Researcher: The target is 4-oxalocrotonate tautomerase from Hyphomicrobiales: MSTNTQTTEKFIVIPYRKNRRNLTAAEMRPAQTEESAKRIAGLMAERFAGVVAYAVVVDEESGDMNEPRLLASYGEVPAAQED

The starting nanobody, numbered sequentially along its chain, is: QVQLQESGGGLVQAGGSLRLSCAASGRTVSIYVTGWYRQAPGKEREFVATILFPEFTIYADSVKGRFTISRDNAKNTVYLQMNSLKPEDTAVYYCAAADDLTFIFRNRGGRGFGYWGQGTQVTVSS

Here is the predicted structure of the unmutated complex.
Amino acid sequence: MSTNTQTTEKFIVIPYRKNRRNLTAAEMRPAQTEESAKRIAGLMAERFAGVVAYAVVVDEESGDMNEPRLLASYGEVPAAQED
Amino acid sequence: QVQLQESGGGLVQAGGSLRLSCAASGRTVSIYVTGWYRQAPGKEREFVATILFPEFTIYADSVKGRFTISRDNAKNTVYLQMNSLKPEDTAVYYCAAADDLTFIFRNRGGRGFGYWGQGTQVTVSS
Repeated sequence: MSTNTQTTEKFIVIPYRKNRRNLTAAEMRPAQTEESAKRIAGLMAERFAGVVAYAVVVDEESGDMNEPRLLASYGEVPAAQED
Repeated sequence: QVQLQESGGGLVQAGGSLRLSCAASGRTVSIYVTGWYRQAPGKEREFVATILFPEFTIYADSVKGRFTISRDNAKNTVYLQMNSLKPEDTAVYYCAAADDLTFIFRNRGGRGFGYWGQGTQVTVSS
């Protein structure tokens, strides 16, 4: 018996503040849709040094998250630390 | 360094309730994600619940509708409210935390959590 509720797509928006030379994530916001995440990110970009929005696939049985997909990016966001 | 301390475990009759707490302490630590896992004797550790924000919660199917994860940022504490407890819920419950948001790219089987508590025993009698 297989269930399609094992995975779901969640949308998050991550604002960043700049502290001297470092970007620090501020409080994340969830979004209900991909379109909403993009809109929220754009609005937040006026108040933060950078904002990024992601779609994430969540396995509800294990709690695993994988393959985050970039939806929007504004301003200064972490990019050089992906290694 | 972050230290996690669970509390609130104990013995309860089936159908009862318990609230577990996971208090985080340490110097200047931003905890972005907190999860609960459990392990019964002779079984593998299994996922229970994860919270990033009040609206971004994930529950295992076996506890959905009975357990609620929540966070009090002022107390730097995450709670697991366990209602309608069953003997199958008997286990040591562990809280886990991550202070690195890149965990969303690497969290497989709980591997993305860098901090773990010592566990609290929950025993549900029939």

Modeller: All structures here, and the binding outcomes drawn from them, are computed rather than measured.

Researcher: The first step is Ile31Thr + Phe103Tyr. Ile31 in CDR1 has no steady partner, and Phe103 in CDR3 rests on target Met65. Would one anticipate weaker binding?

Modeller: No, better binding is anticipated, and this becomes the current lead. Thr31 meets target Ala25 and Ala26, while Tyr103 keeps Met65 and hydrogen-bonds to the target's Gly63 backbone, presumably through its added hydroxyl. Either substitution could supply the gain.

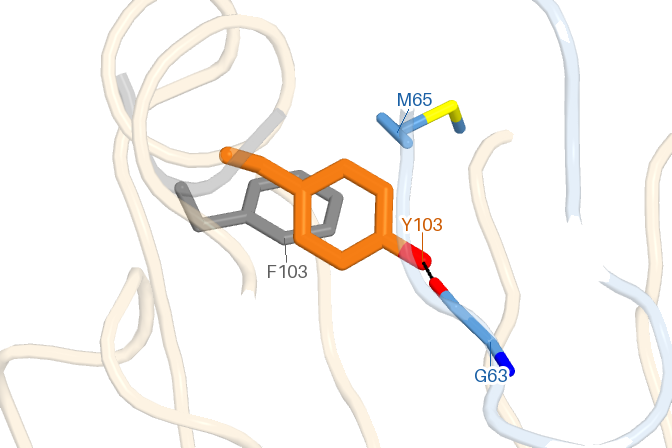
Phe103Tyr beside target Gly63 and Met65, with the old side chain gray, the new one orange and target residues blue. Each close-up shows one of several predicted models, with close polar atoms joined by dashes; a bond that most other predictions lack is treated as absent in the text.

Researcher: Phe53 in CDR2 lies against target Ile12, Met28, Arg29 and Pro30. How should Phe53Ser rank against the current lead?

Modeller: Above it in predicted binding, so it is kept. Ser53 only grazes target Met28 and Pro30, while binder Asn107 gains a backbone hydrogen bond with target Met65. Removing the bulky ring may let the loops settle better.

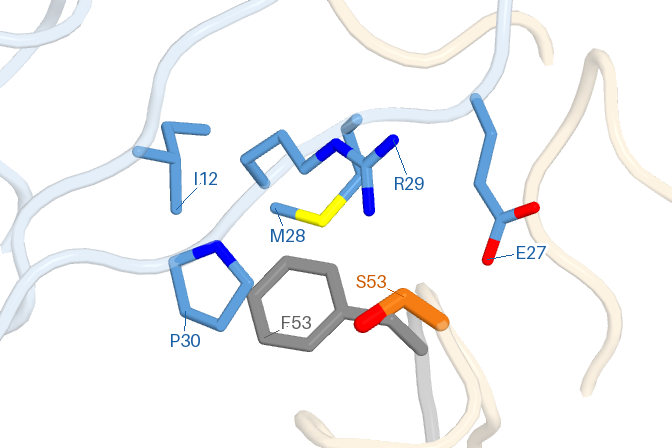
Phe53Ser with target Ile12, Met28, Arg29 and Pro30.

Researcher: Ile58 in CDR2 touches target Val58 and Glu60, and Asn107 in CDR3 bonds to the target backbone at Gly63 and Met65. Is Ile58Lys + Asn107Leu beneficial, detrimental or neutral?

Modeller: Strongly detrimental, by prediction. The complex cannot be placed reliably, so there are no new contacts to explain the decline or assign it to either substitution.

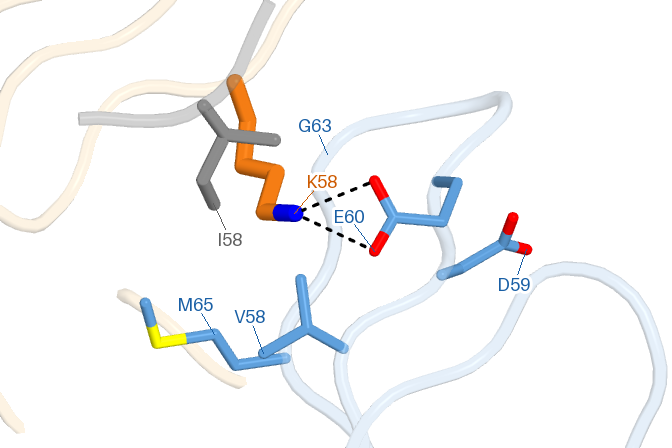
Ile58Lys with target Val58, Asp59 and Glu60.

Researcher: In CDR3, Leu101 sits against target Ile14, Tyr54 and Pro78, and Thr102 brushes target Gln81. Should we expect Leu101Pro + Thr102Gly to improve the binder?

Modeller: No, expect a steep decline. Pro101 touches target Ile14 and Ala25, Gly102 has no steady partner, and binder residues 100, 104 and 105 lose contacts. A rigid proline beside a flexible glycine may reshape the loop.

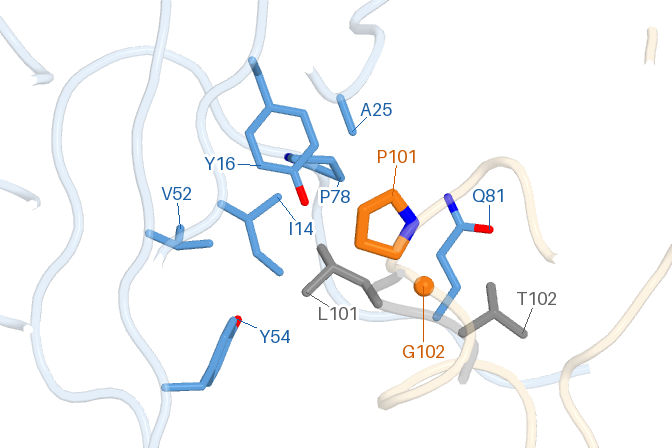
Leu101Pro + Thr102Gly with target Ile14, Ala25, Tyr54, Pro78 and Gln81.

Researcher: Pro54Thr + Leu101Trp replaces that same leucine and a CDR2 proline that skims target Glu27. Would one anticipate weaker binding?

Modeller: Yes, much weaker binding is anticipated. Thr54 reaches target Met28 and Pro30, but Trp101 trades the leucine's hydrophobic partners for target Glu82, and binder Ile104 loses target Val56 and Pro68. Tryptophan may be too large here, though its effect is not isolated.

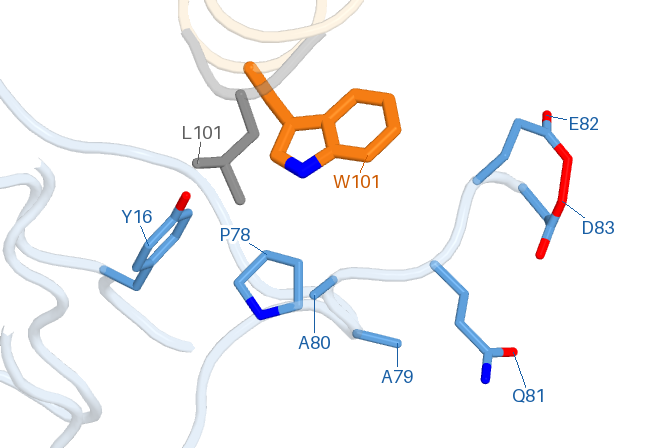
Leu101Trp with target Tyr16, Pro78 and Glu82.

Researcher: Phe105 in CDR3 contacts target Tyr54, Pro68 and Ala80, and Asn107 holds the target backbone at Gly63 and Met65. Where should Phe105Met + Asn107Lys rank?

Modeller: Below the current lead, as modelled. Met105 lies against target Tyr54, Val56 and Pro68, while Lys107 only brushes target Asp64 and Asn66. Losing the ring, the hydrogen bonds or both could account for it.

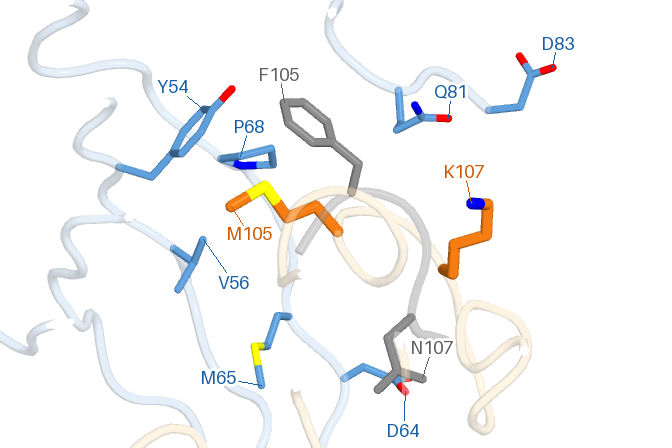
Phe105Met + Asn107Lys with target Tyr54, Val56, Asp64 and Pro68.

Researcher: Tyr103 engages target Gly63 and Met65, and Arg106 in CDR3 leans on target Gln81. Which label fits Tyr103Phe + Arg106Pro: beneficial, detrimental or neutral?

Modeller: Detrimental, with a large predicted loss. The binder shifts, placing Phe103 on target Ile14 and Met28, and Pro106 against target Met65 with a backbone hydrogen bond. The missing hydroxyl or proline's restricted backbone could drive this rearrangement.

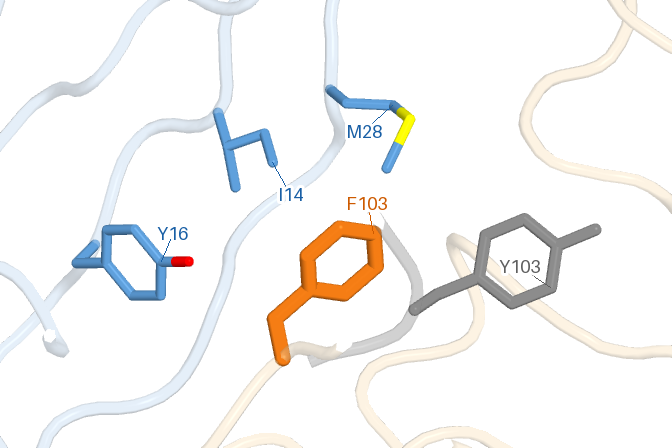
Tyr103Phe with target Ile14, Tyr16 and Met28, the old binder overlaid on the new pose.

Researcher: If we introduce Leu101Tyr alone, where leucine meets target Ile14, Tyr54 and Pro78, should we expect improvement?

Modeller: No, expect a decline. Tyr101 instead contacts target Gln81 and hydrogen-bonds to its backbone, while binder Asn107 loses its bonds to target Gly63 and Met65. The hydrophobic patch seems to accommodate leucine better than a longer ring with a polar tip.

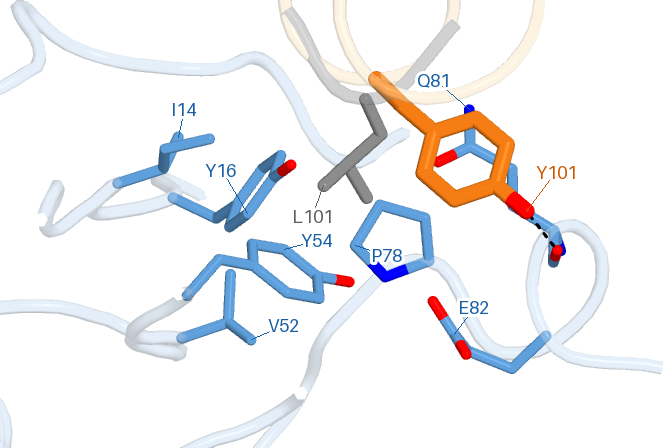
Leu101Tyr with target Ile14, Tyr54, Pro78 and Gln81.

Researcher: Ile104 in CDR3 nestles among target Ile12, Val56 and Pro68, and Asn107 bonds to the target backbone. Would one anticipate weaker binding from Ile104Val + Asn107Tyr?

Modeller: Yes, weaker binding is anticipated. Val104 touches target Met65 instead, and Tyr107 hardly reaches target Asp64. Valine may be too short to fill the isoleucine's place, but the lost bonds at 107 could also matter.

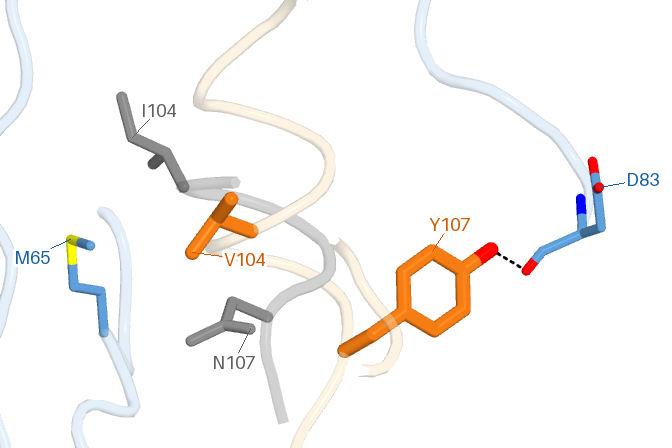
Ile104Val + Asn107Tyr with target Met65 and Asp83, the old binder overlaid on the new pose.

Researcher: In CDR2, Phe56 covers target Lys10, Ile12, Met28 and Pro30, while Tyr59 grazes target Glu60. How should Phe56Leu + Tyr59Glu rank?

Modeller: About level in predicted binding, so the current lead stays. Leu56 retains target Lys10 and Pro30, and Glu59 remains marginal. This suggests that a smaller hydrophobic side chain can serve at 56.

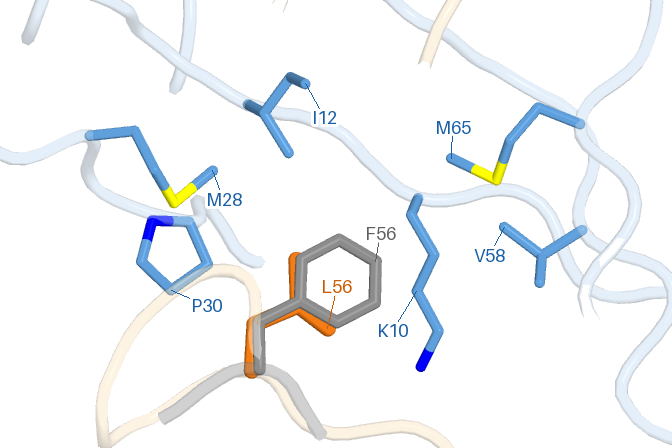
Phe56Leu with target Lys10, Ile12, Met28 and Pro30.

Researcher: Asp100 in CDR3 sits against target Ile14, and Thr102 skims target Gln81. Is Asp100Tyr + Thr102Gly beneficial, detrimental or neutral?

Modeller: Beneficial, by prediction, and both join the current lead. Tyr100 spreads across target Ile14, Ala25 and Met28, while Gly102 has no steady contact. A ring probably suits this nonpolar surface better than a carboxylate, although glycine may contribute. The gain comes despite binder Leu101 losing target Ile14 and binder Asn107 losing its bond to target Met65.

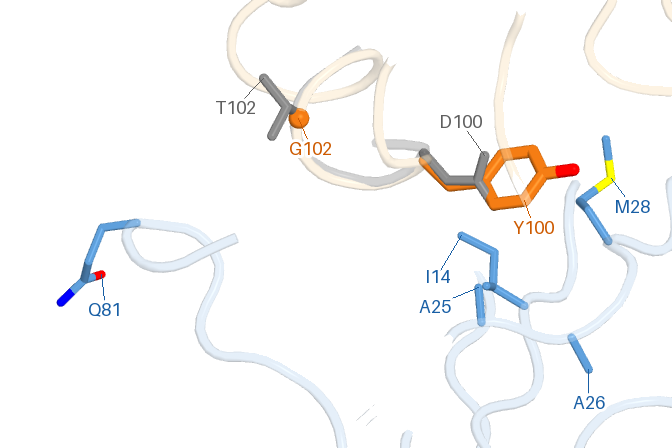
Asp100Tyr + Thr102Gly with target Ile14, Ala25, Met28 and Gln81.

Researcher: Ile58 touches target Val58 and Glu60, and Arg108 in CDR3 hydrogen-bonds to target Asn66 and the Met65 backbone. Should we expect Ile58Ala + Arg108Leu to help?

Modeller: No, expect no meaningful change, and neither is kept. Ala58 loses contact and Leu108 settles on target Pro68. Binder Arg106 gains a salt bridge with target Asp64, which may offset the lost bonds.

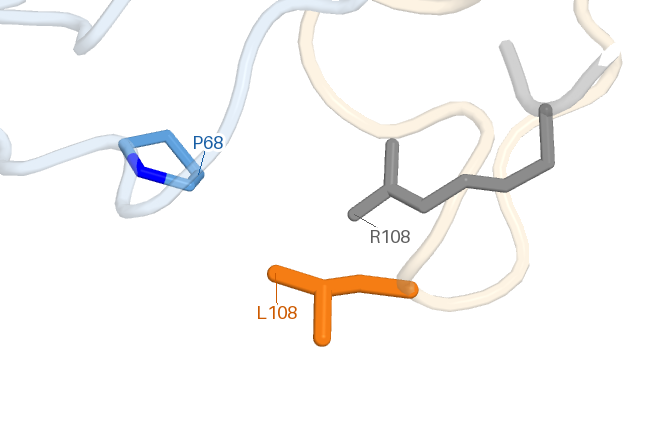
Arg108Leu with target Pro68, the old binder overlaid on the new pose.

Researcher: Tyr59 lightly touches target Glu60, while Tyr103 holds target Gly63 and Met65. Would one anticipate weaker binding from Tyr59Asp + Tyr103Arg?

Modeller: Yes, far weaker binding is anticipated. Asp59 stays peripheral, while Arg103 leaves the tyrosine's partners for a salt bridge with target Asp83. That departure is the likelier cause, though the pair does not isolate it.

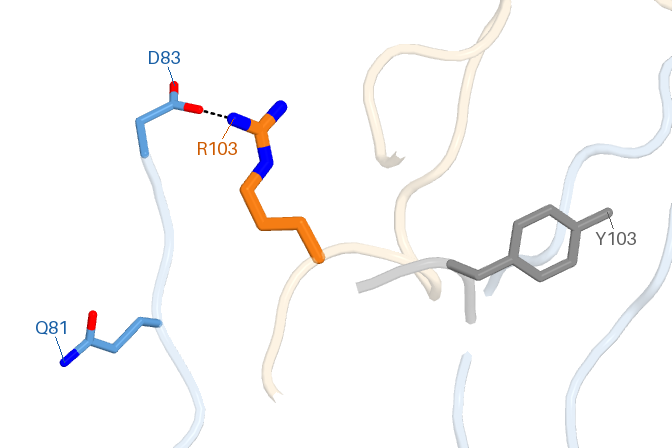
Tyr103Arg with target Gln81 and Asp83, the old binder overlaid on the new pose.

Researcher: Tyr103His + Ile104Pro changes that tyrosine and its neighbour, which contacts target Ile12, Val56 and Pro68. Where should it rank?

Modeller: Far below the current lead, as modelled. The binder repositions, His103 bonds to the target's Gln81 backbone, and Pro104 has no lasting contact. Both positions give up their hydrophobic partners, and proline may also distort the loop.

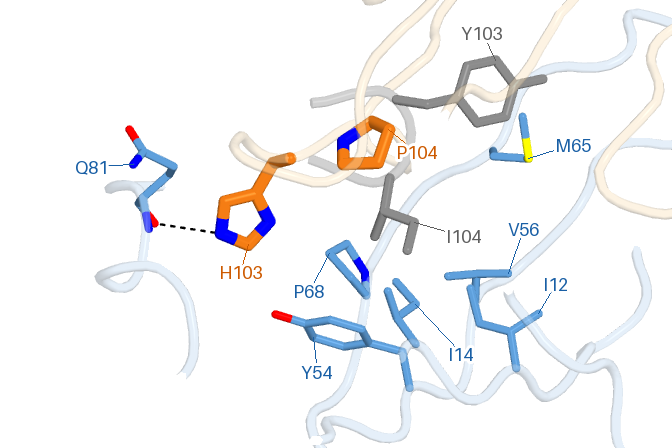
Tyr103His + Ile104Pro with target Ile12, Val56, Met65, Pro68 and Gln81.

Researcher: Tyr103Lys alone replaces the ring at target Gly63 and Met65. Is it beneficial, detrimental or neutral?

Modeller: Strongly detrimental in the predictions. Lys103 only brushes target Glu82 and Asp83, and binder Leu101 and Ile104 lose target Tyr54 and Ile12, respectively. This isolates position 103 and suggests that tyrosine's ring and hydroxyl help seat the surrounding loop.

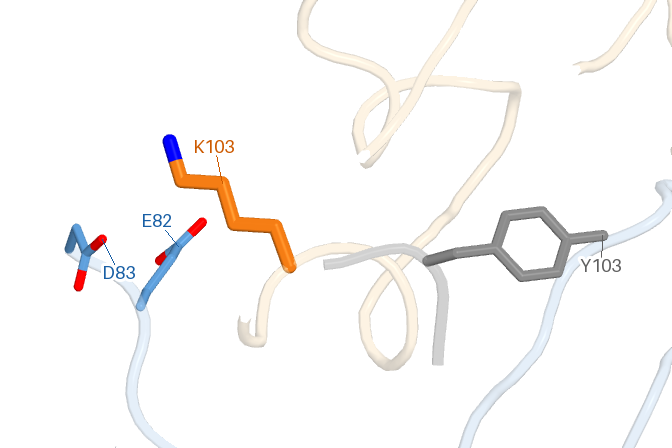
Tyr103Lys with target Glu82 and Asp83, the old binder overlaid on the new pose.

Researcher: Leu52 in CDR2 rests on target Met28 and Met65, and Leu101 on target Tyr54 and Pro78. Should we expect improvement from Leu52Trp + Leu101His?

Modeller: No, expect a decline. Trp52 keeps its partners and adds target Ile12. His101 touches target Pro78 and Ala80 and bonds to the Ala79 backbone, but leaves Tyr54. That loss recurs with every replacement of Leu101 and may be the cost, though crowding by Trp52 remains possible.

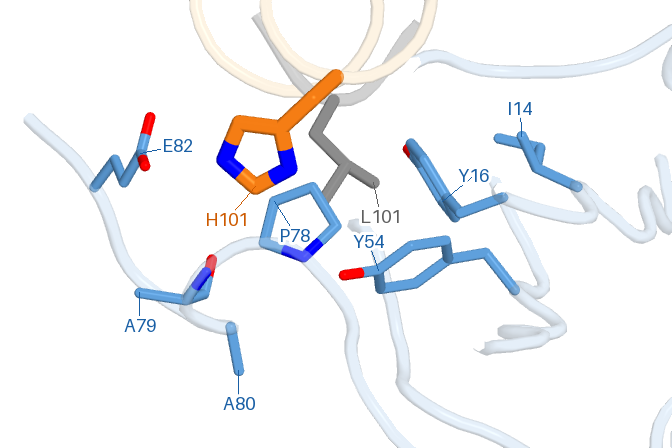
Leu101His with target Tyr54, Pro78, Ala79 and Ala80.

Researcher: In the current lead, Asn107 hydrogen-bonds to target Asp64. Would one anticipate weaker binding from Asn107Ile?

Modeller: No, comparable binding is anticipated, and asparagine stays. Ile107 makes only glancing contact with target Asp64, so that hydrogen bond seems to add little in this design.

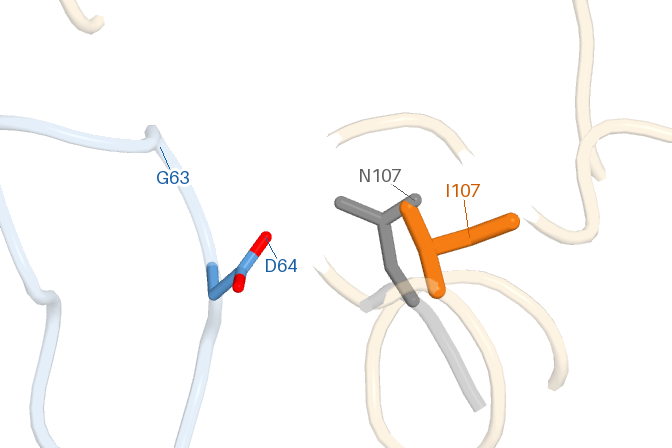
Asn107Ile with target Gly63 and Asp64.

Researcher: Which design ranks highest overall?

Modeller: The one carrying Ile31Thr + Phe53Ser + Asp100Tyr + Thr102Gly + Phe103Tyr, predicted to bind far better than the start: QVQLQESGGGLVQAGGSLRLSCAASGRTVSTYVTGWYRQAPGKEREFVATILSPEFTIYADSVKGRFTISRDNAKNTVYLQMNSLKPEDTAVYYCAAADYLGYIFRNRGGRGFGYWGQGTQVTVSS

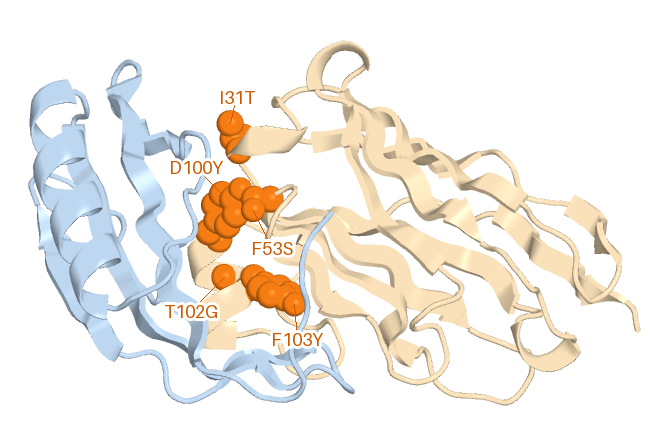
The whole final complex, with the target pale blue, the binder pale orange and side chains that differ from the start as orange spheres.

Researcher: What does this target want from a binder?

Modeller: The predictions favor a CDR3 that covers the target's nonpolar strand surface. The clearest preferences are tyrosine at 103, bridging target Met65 and the Gly63 backbone, and leucine at 101, against target Tyr54 and Pro78. Paired substitutions also point to tyrosine at 100 over target Ile14, Ala25 and Met28, and to hydrophobic Ile104 and Phe105 around target Pro68.

Elsewhere on the binder, they favor small serine over phenylalanine at 53, and possibly threonine at 31. Leu52 and Phe56 cover target Met28 and Met65, while framework Lys64 and Arg71 form salt bridges with target Glu60 and Glu27. Binder positions 56, 58, 59, 107 and 108 tolerate some changes, though other pairs involving 58, 59 or 107 rank lower.

The predictions disfavor positive charge at 103, aromatic rings at 101, and the variants with proline at 101, 104 or 106. New polar contacts with the target's acidic tail do not appear to repay leaving its hydrophobic surface.